Q: The target is 2-C-methyl-D-erythritol 2,4-cyclodiphosphate synthase from Buchnera aphidicola subsp. Acyrthosiphon pisum: MRIGYGFDLHAFGSTKPLIIGGVLIPCEKGLIAHSNGDLLIHSLIDALLGATAMGDIGSFFPSNNYIYKNIDSRILLKKIWNKIILLNYDICNIDITIIAEYPKMLPYIFFMRSNLSLDLNTEIDNISIKSTTSKKIGCIGRKEAIACHSIVMLIKNKKCI

The starting design is a 68-residue minibinder: GKRKKTEDELYEIYIVIFTAENKERYLKAAKKAKSLKEYYKIQARFVKEMHKEFKEYFKEQLAKYKAQ

Predicted complex (target, then binder):
């Protein structure tokens, strides 16, 4: 079994749609990002790369490459997952924490879990997503940024030869 | 006769119950999508509709709880 961890943080400061875990969340504020700003997906990509020792998201998808401008981050997730499938790994479980003062995430978590279960071809029950505030402390508590932590456990499938 | 729950505690309880009772309606609709574009249209519709439905549902549950 192999464990991976990823972290991402983005500041508010745009009028772009707020997209987290592939879900459009009603919000008057958008995140500053080169992609569609889906920090949940980005932290999960880093966790997957960490679990397989393949580097980080920036090495695979450089921000100076025009191809990735405004791209749906679930496309990037699928590209990384396809490489990991070839190494004969499967999802054991995923645990994700969103840290945001605003907006409330709880109404959207089920849809995020549904998106990831589809993208990773795994049961929705293997994917836990939680949210918490920073209790009005720091940049997240001042509604200036949101953060996400992702942990993944991969299990290696035995090949039938 | 037990300790009264806060509105935030009730919100967390009822959003879990409401989601569990309504998730199959979404999953069935999402399986019918023939493209990623159609899938996102279905998701956006359900996110908006379920949020509106939950707000009304929660108002009713909160009113019943306060009337006890």
């Amino acid at each position: 079994m192999r464990i991976g961890y990823g972290f991402d943080l983005h500041a508010f400061g745009s009028t772009k749609p707020l997209i987290i875990g592939g879900v459009l969340i009603p919000c008057e504020k958008g995140l500053i990002a080169h992609s569609n700003g889906d920090l949940l997906i980005h932290s999960l990509i880093d966790a997957l790369l960490g679990a397989t020792a393949m580097g980080d998201i920036g090495s695979f998808f450089p921000s100076n490459n025009y191809i990735y401008k405004n791209i749906d981050s679930r496309i990037l997730l699928k590209k990384i997952w396809n490489k990991i499938i070839l190494l004969n790994y499967d999802i054991c479980n995923i645990d994700i924490t969103i840290i945001a003062e605003y907006p409330k995430m709880l109404p959207y978590i089920f849809f995020m879990r549904s998106n990831l279960s589809l993208d990773l071809n795994t049961e929705i029950d293997n994917i836990s997503i939680k949210s918490t505030t920073s209790k009005k402390i720091g940049c997240i508590g001042r509604k200036e940024a949101i953060a996400c932590h992702s942990i993944v456990m991969l299990i290696k499938n035995k090949k039938c030869i | 006769g037990k300790r009264k729950k806060t509105e935030d505690e009730l919100y967390e309880i009822y959003i879990v119950i409401f989601t569990a009772e309504n998730k199959e309606r979404y999953l069935k609709a999402a399986k019918k999508a023939k493209s990623l574009k159609e899938y996102y249209k279905i998701q956006a519709r359900f996110v908006k509709e379920m949020h509106k439905e939950f707000k009304e549902y929660f108002k009713e549950q909160l009113a019943k709880y306060k009337a006890q």

How does it sit?

A: All structures and binding effects here are computed, not measured. The binder's first helix lies against target K104, L106, P107, F110 and F111. Its second helix packs against target V23, Y108, F111 and L118, and hydrogen-bonds to target D72, R74, N115 and the G22 backbone. Each step mutates the template, meaning the best design so far.

Q: Step 1 is V to I at position 47 and H to M at position 51, in the second helix. V47 touches target Y108 and F111, while H51 grazes Y108. What happens?

A: The design is a better predicted binder and becomes the template. I47 keeps the same partners and M51 reaches target P107. Added nonpolar packing may help, though this step cannot separate the mutations.

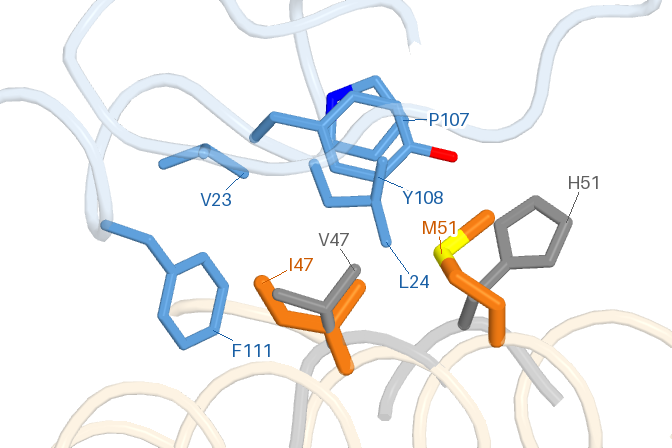
V to I at position 47 and H to M at position 51, with old side chains gray, new ones orange, and target residues including P107, Y108 and F111 blue. Each close-up shows one of several predicted models, with close polar atoms joined by dashes; the text counts only contacts that most of the models share.

Q: What about M to V at position 50, where the methionine rests on target F111?

A: The calculation strongly disfavors it. V50 makes no lasting contact, probably because valine is too short to reach the ring.

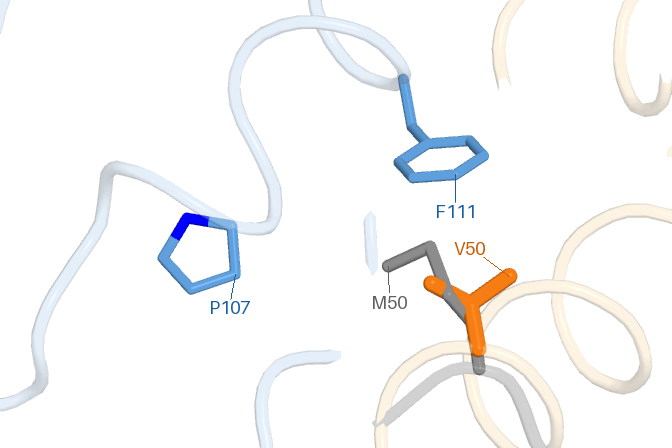
M to V at position 50, with target P107 and F111.

Q: And I to L at position 47, against target Y108 and F111?

A: This is expected to be a much weaker binder. Leucine touches the same rings, so its contacts don't explain the drop. The site may prefer a side chain that branches near the backbone.

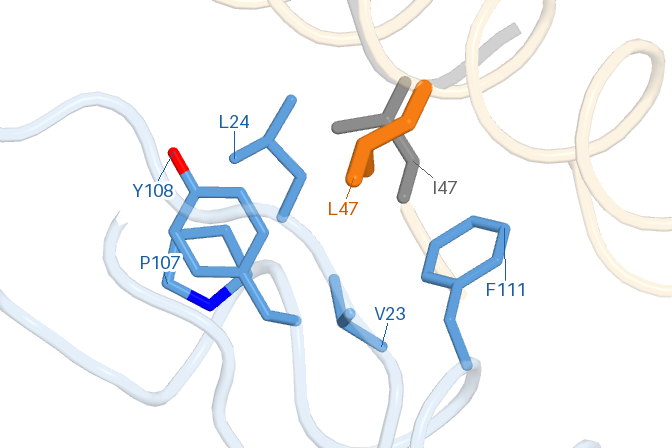
I to L at position 47, with target Y108 and F111.

Q: Step 4 pairs Y to N at position 39 with I to V at position 47. Y39 hydrogen-bonds to target N115 and touches L118, while I47 meets those two rings.

A: Predicted binding is about the same, and the template stays. N39 hydrogen-bonds to target R74, perhaps offsetting the lost contacts, and V47 keeps both rings.

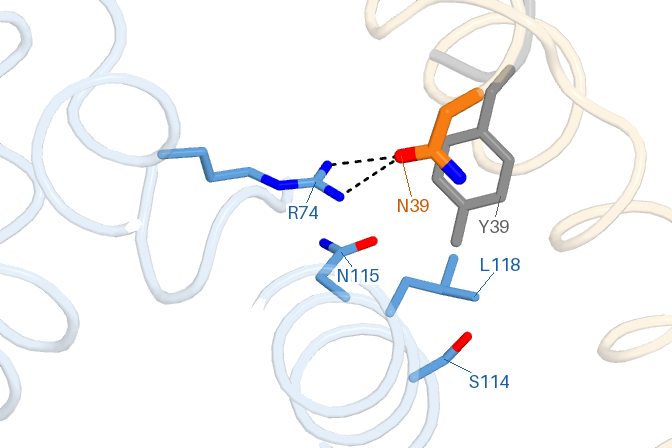
Y to N at position 39, with target R74, N115 and L118.

Q: In the first helix, V16 touches target L106. What does V to Q at position 16 do?

A: It is favored by the calculation and carried forward. Q16 also touches target L106, so the contacts offer no explanation. Glutamine may simply suit a helix better than valine does.

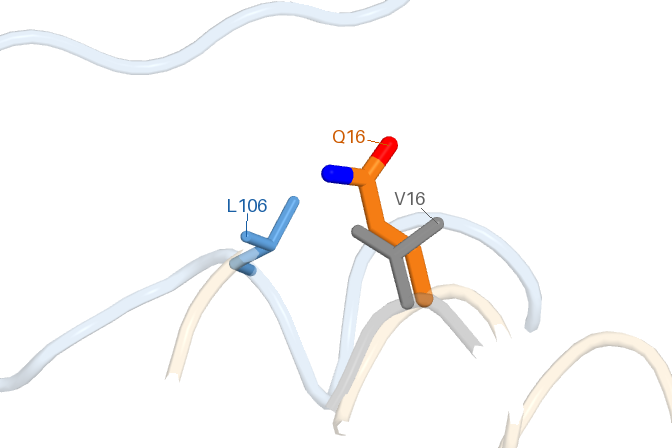
V to Q at position 16, with target L106.

Q: Step 6 is E to M at position 12 and Q to T at position 43. E12 touches target L106, while Q43 meets target F111 and hydrogen-bonds to N115.

A: The result is a far poorer predicted binder, with no reliable placement on the target. Threonine may be unable to reach target N115, but either mutation could be responsible.

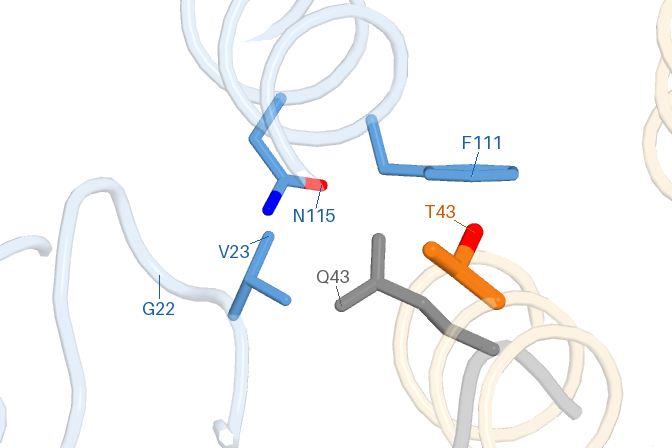
Q to T at position 43, with target F111 and N115.

Q: How does M to H at position 51 fare, given that M51 lies against target P107?

A: The calculation disfavors it. Histidine touches target Y108 instead. This isolates one mutation from step 1, and suggests that flexible, nonpolar methionine fits well against the proline ring.

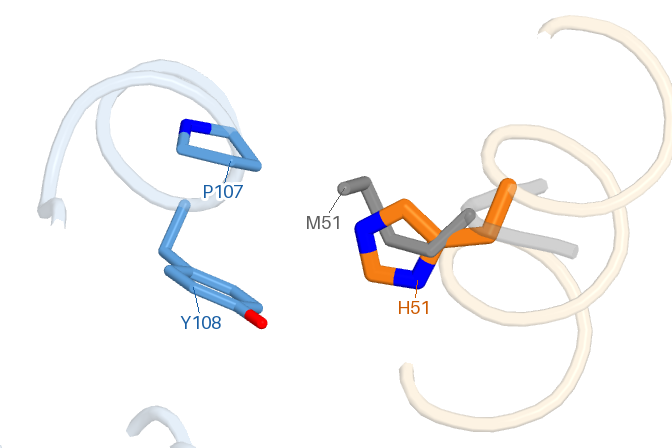
M to H at position 51, with target P107 and Y108.

Q: Step 8 is Y to W at position 11 and T to V at position 19. Y11 touches target K104, and T19 just brushes target P107.

A: This is expected to be a stronger binder and becomes the template. W11 spans target K104 and P107, while V19 meets target P107 and F110. Either or both may help by covering more nonpolar surface.

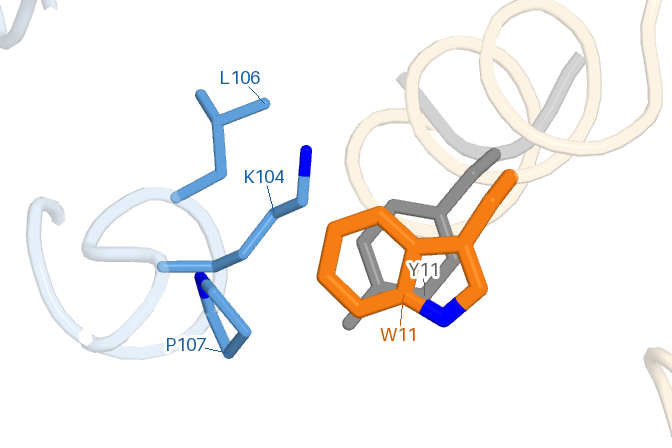
Y to W at position 11, with target K104, L106 and P107.

Q: Next come W to I at position 11, K to Y at position 23 and I to M at position 47. W11 covers target K104 and P107, K23 touches target F110 near the similarly charged R113, and I47 meets target Y108 and F111.

A: The combination is heavily disfavored by the calculation. Its bound arrangement is too uncertain to read contacts from, and no single mutation can be blamed.

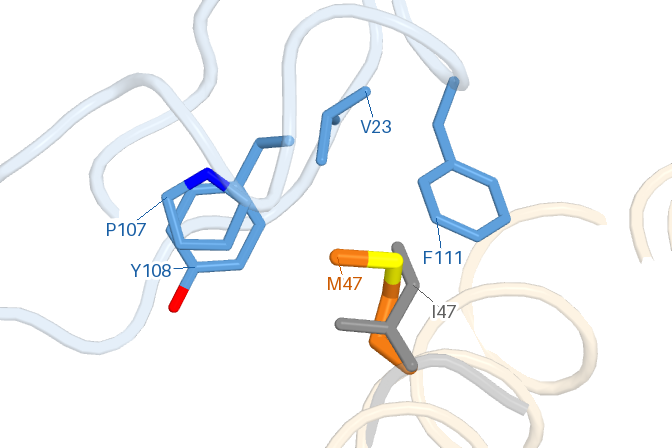
I to M at position 47, with target Y108 and F111.

Q: Step 10 is I to L at position 15, K to Y at position 23 and L to S at position 27. I15 touches target L106 and P107, and the other two touch target F110.

A: It is a much poorer predicted binder. L15 and Y23 keep those partners, but S27 loses contact. Thinner packing around target F110 may contribute, as may the other side chains' altered shapes.

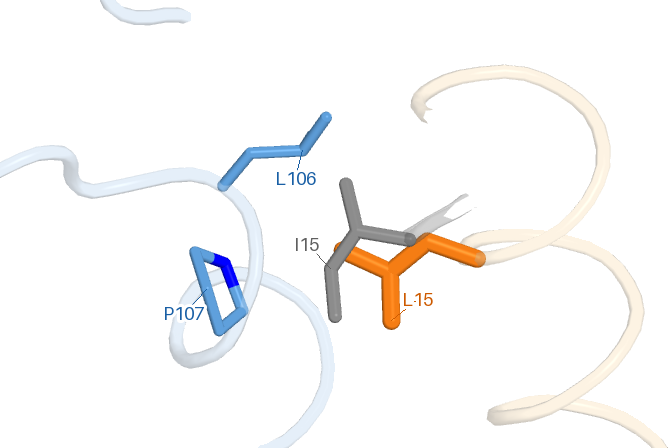
I to L at position 15, with target L106 and P107.

Q: What about E to K at position 49, which has no regular target partner?

A: The prediction hardly moves, so the template stays. K49 has no partner either, which probably explains why the charge reversal is tolerated.

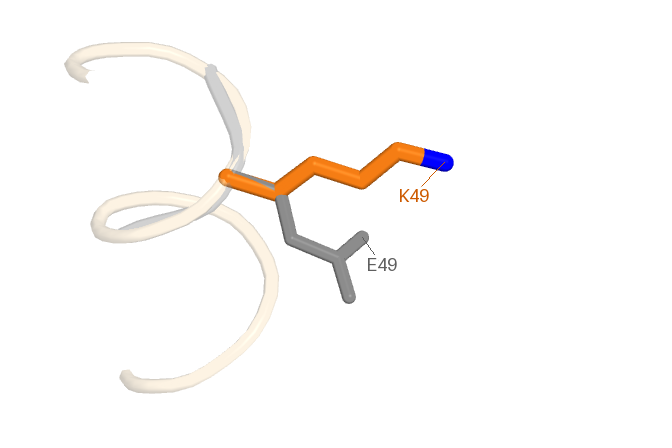
E to K at position 49, with no target residue close enough to draw.

Q: Step 12 is I to G at position 15, Y to N at position 39 and Y to K at position 40. I15 touches target L106 and P107, Y39 engages target N115 and L118, and Y40 hydrogen-bonds to target D72 and R74.

A: A far weaker binder is expected, and no dependable bound structure emerges. Glycine removes a packing side chain and may loosen the helix, though its effect isn't isolated.

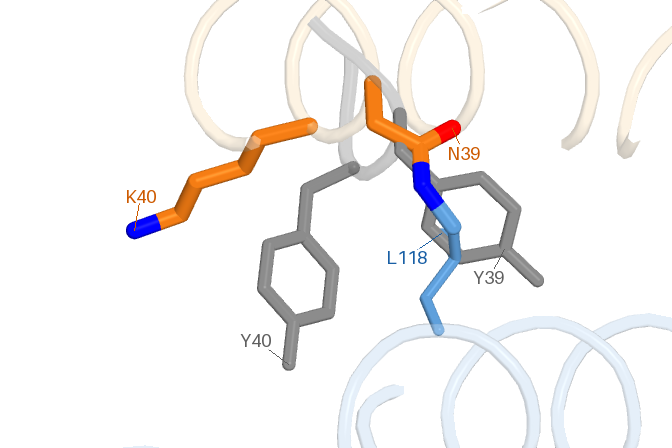
Y to N at position 39 and Y to K at position 40, with target L118 and the old binder laid onto the new pose.

Q: And Q to E at position 16 with Y to I at position 39? Q16 touches target L106, and Y39 meets target N115 and L118.

A: Predicted binding is essentially unchanged, and neither is kept. E16 loses contact, and I39 only skims target R74, N115 and L118, so the old contacts appear dispensable.

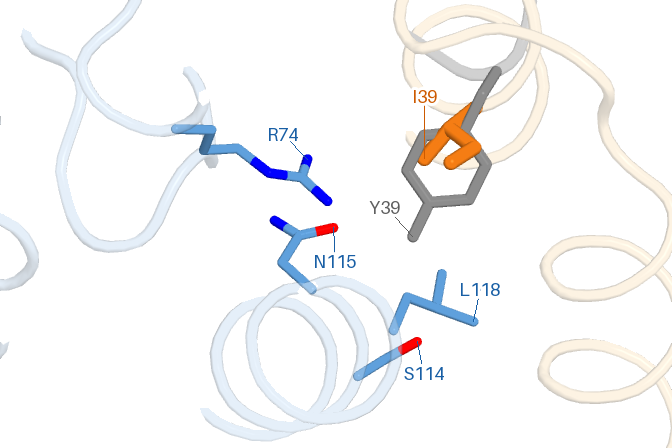
Y to I at position 39, with target R74, N115 and L118.

Q: Step 14 is E to W at position 12 and Q to L at position 43. E12 forms a salt bridge with target K104 and touches L106, while Q43 meets target F111 and hydrogen-bonds to N115.

A: This is a poorer predicted binder. Packing against target L106 and F111 survives, but both polar interactions vanish, which may account for the loss.

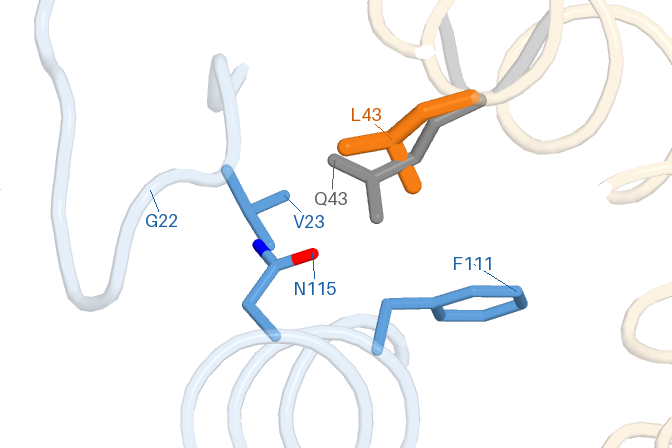
Q to L at position 43, with target F111 and N115.

Q: Next are Y to F at position 40, K to E at position 52 and E to D at position 56. Only Y40 has steady contacts, hydrogen-bonding to target D72 and R74 and leaning on the latter.

A: The calculation slightly favors this, and all three enter the template. Lacking the hydroxyl, F40 settles against nonpolar target I19 and L24, and binder A44 also reaches L24. That repacking plausibly helps, though the other mutations may contribute.

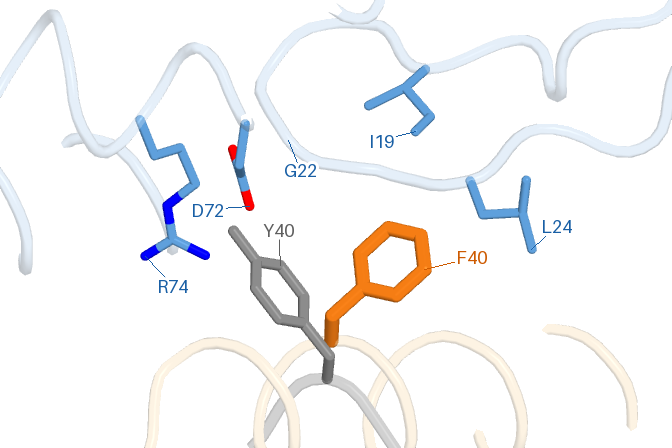
Y to F at position 40, with target I19, L24, D72 and R74.

Q: Step 16 is K to R at position 4, in a loop, with A to L at position 30 and E to K at position 49, in the helices. None consistently touches the target.

A: Predicted binding stays level, and the template stands. The new side chains also lack steady contacts, which is probably why.

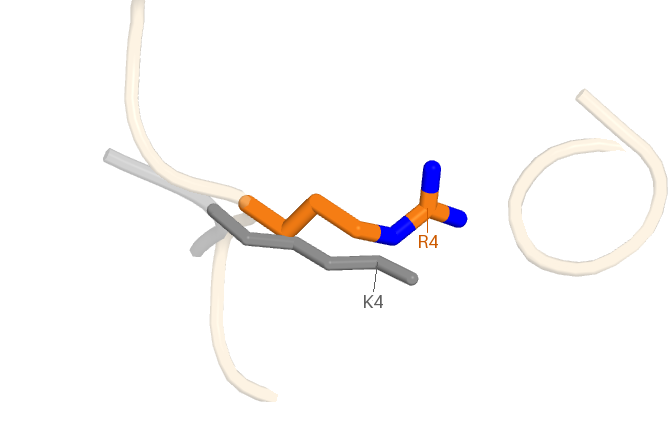
K to R at position 4, with no target residue close enough to draw.

Q: What of E to D at position 38 and R to K at position 45, second-helix sites without target partners?

A: The calculation shows no real preference, so neither is kept. Both preserve charge and gain no partner, presumably leaving the interface undisturbed.

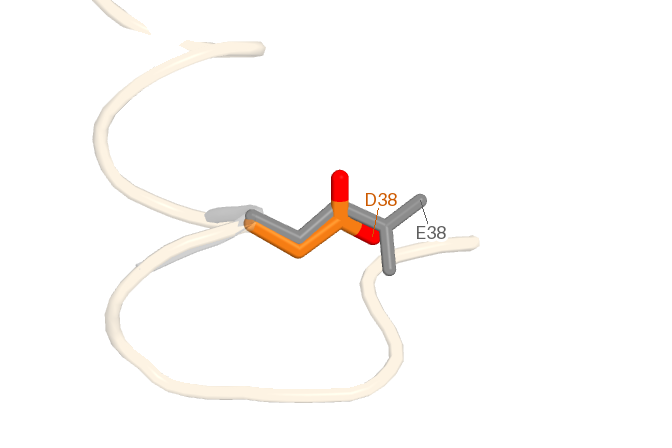
E to D at position 38, with no target residue close enough to draw.

Q: Step 18 is V to W at position 19 and F to N at position 40. V19 touches target P107 and F110, and F40 touches target I19 and L24.

A: The pair is expected to give a weaker binder. W19 lies on target F110 and F111, while N40 loses contact. Tryptophan's bulk may disturb neighboring packing, or the missing phenyl ring may be the cost.

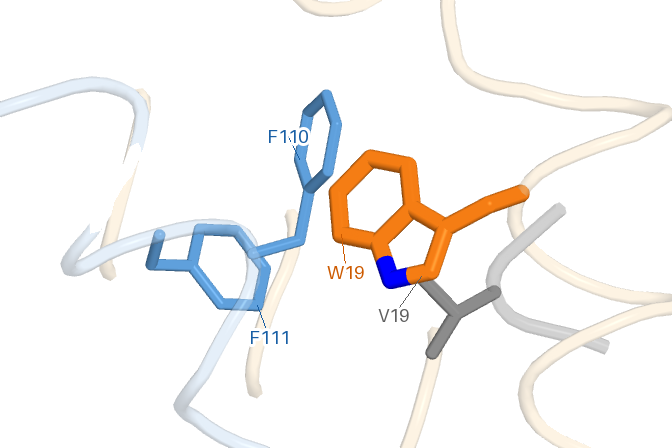
V to W at position 19, with target F110 and F111 and the old binder laid onto the new pose.

Q: Which design comes out best?

A: The template from step 15, a far better predicted binder than the start, carries W11, Q16, V19, F40, I47, M51, E52 and D56: GKRKKTEDELWEIYIQIFVAENKERYLKAAKKAKSLKEYFKIQARFIKEMMEEFKDYFKEQLAKYKAQ

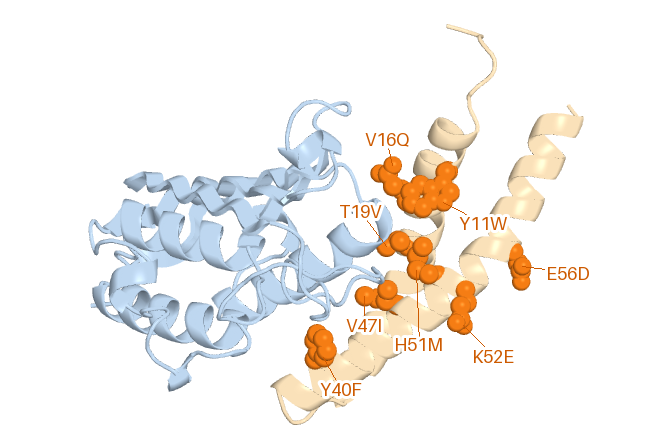
The final complex, with the target pale blue, the binder pale orange and side chains that differ from the start as orange spheres.

Q: What does this target want from a binder?

A: The predictions favor close nonpolar packing over target L106, P107, Y108, F110 and F111. The clearest preferences are isoleucine over leucine at binder position 47 and long methionines at 50 and 51. Binder W11, I15, V19, Y26 and F46 extend that surface, and F40 covers target I19 and L24, though their individual contributions aren't isolated.

Glutamine is favored over valine at binder position 16, and paired mutations suggest keeping polar E12 and Q43 near target K104 and N115. Binder position 39 appears tolerant, and mutations away from the interface matter little. The predictions argue against shortening core packing side chains, replacing polar interactions with nonpolar bulk, or assuming that similar nonpolar residues are interchangeable.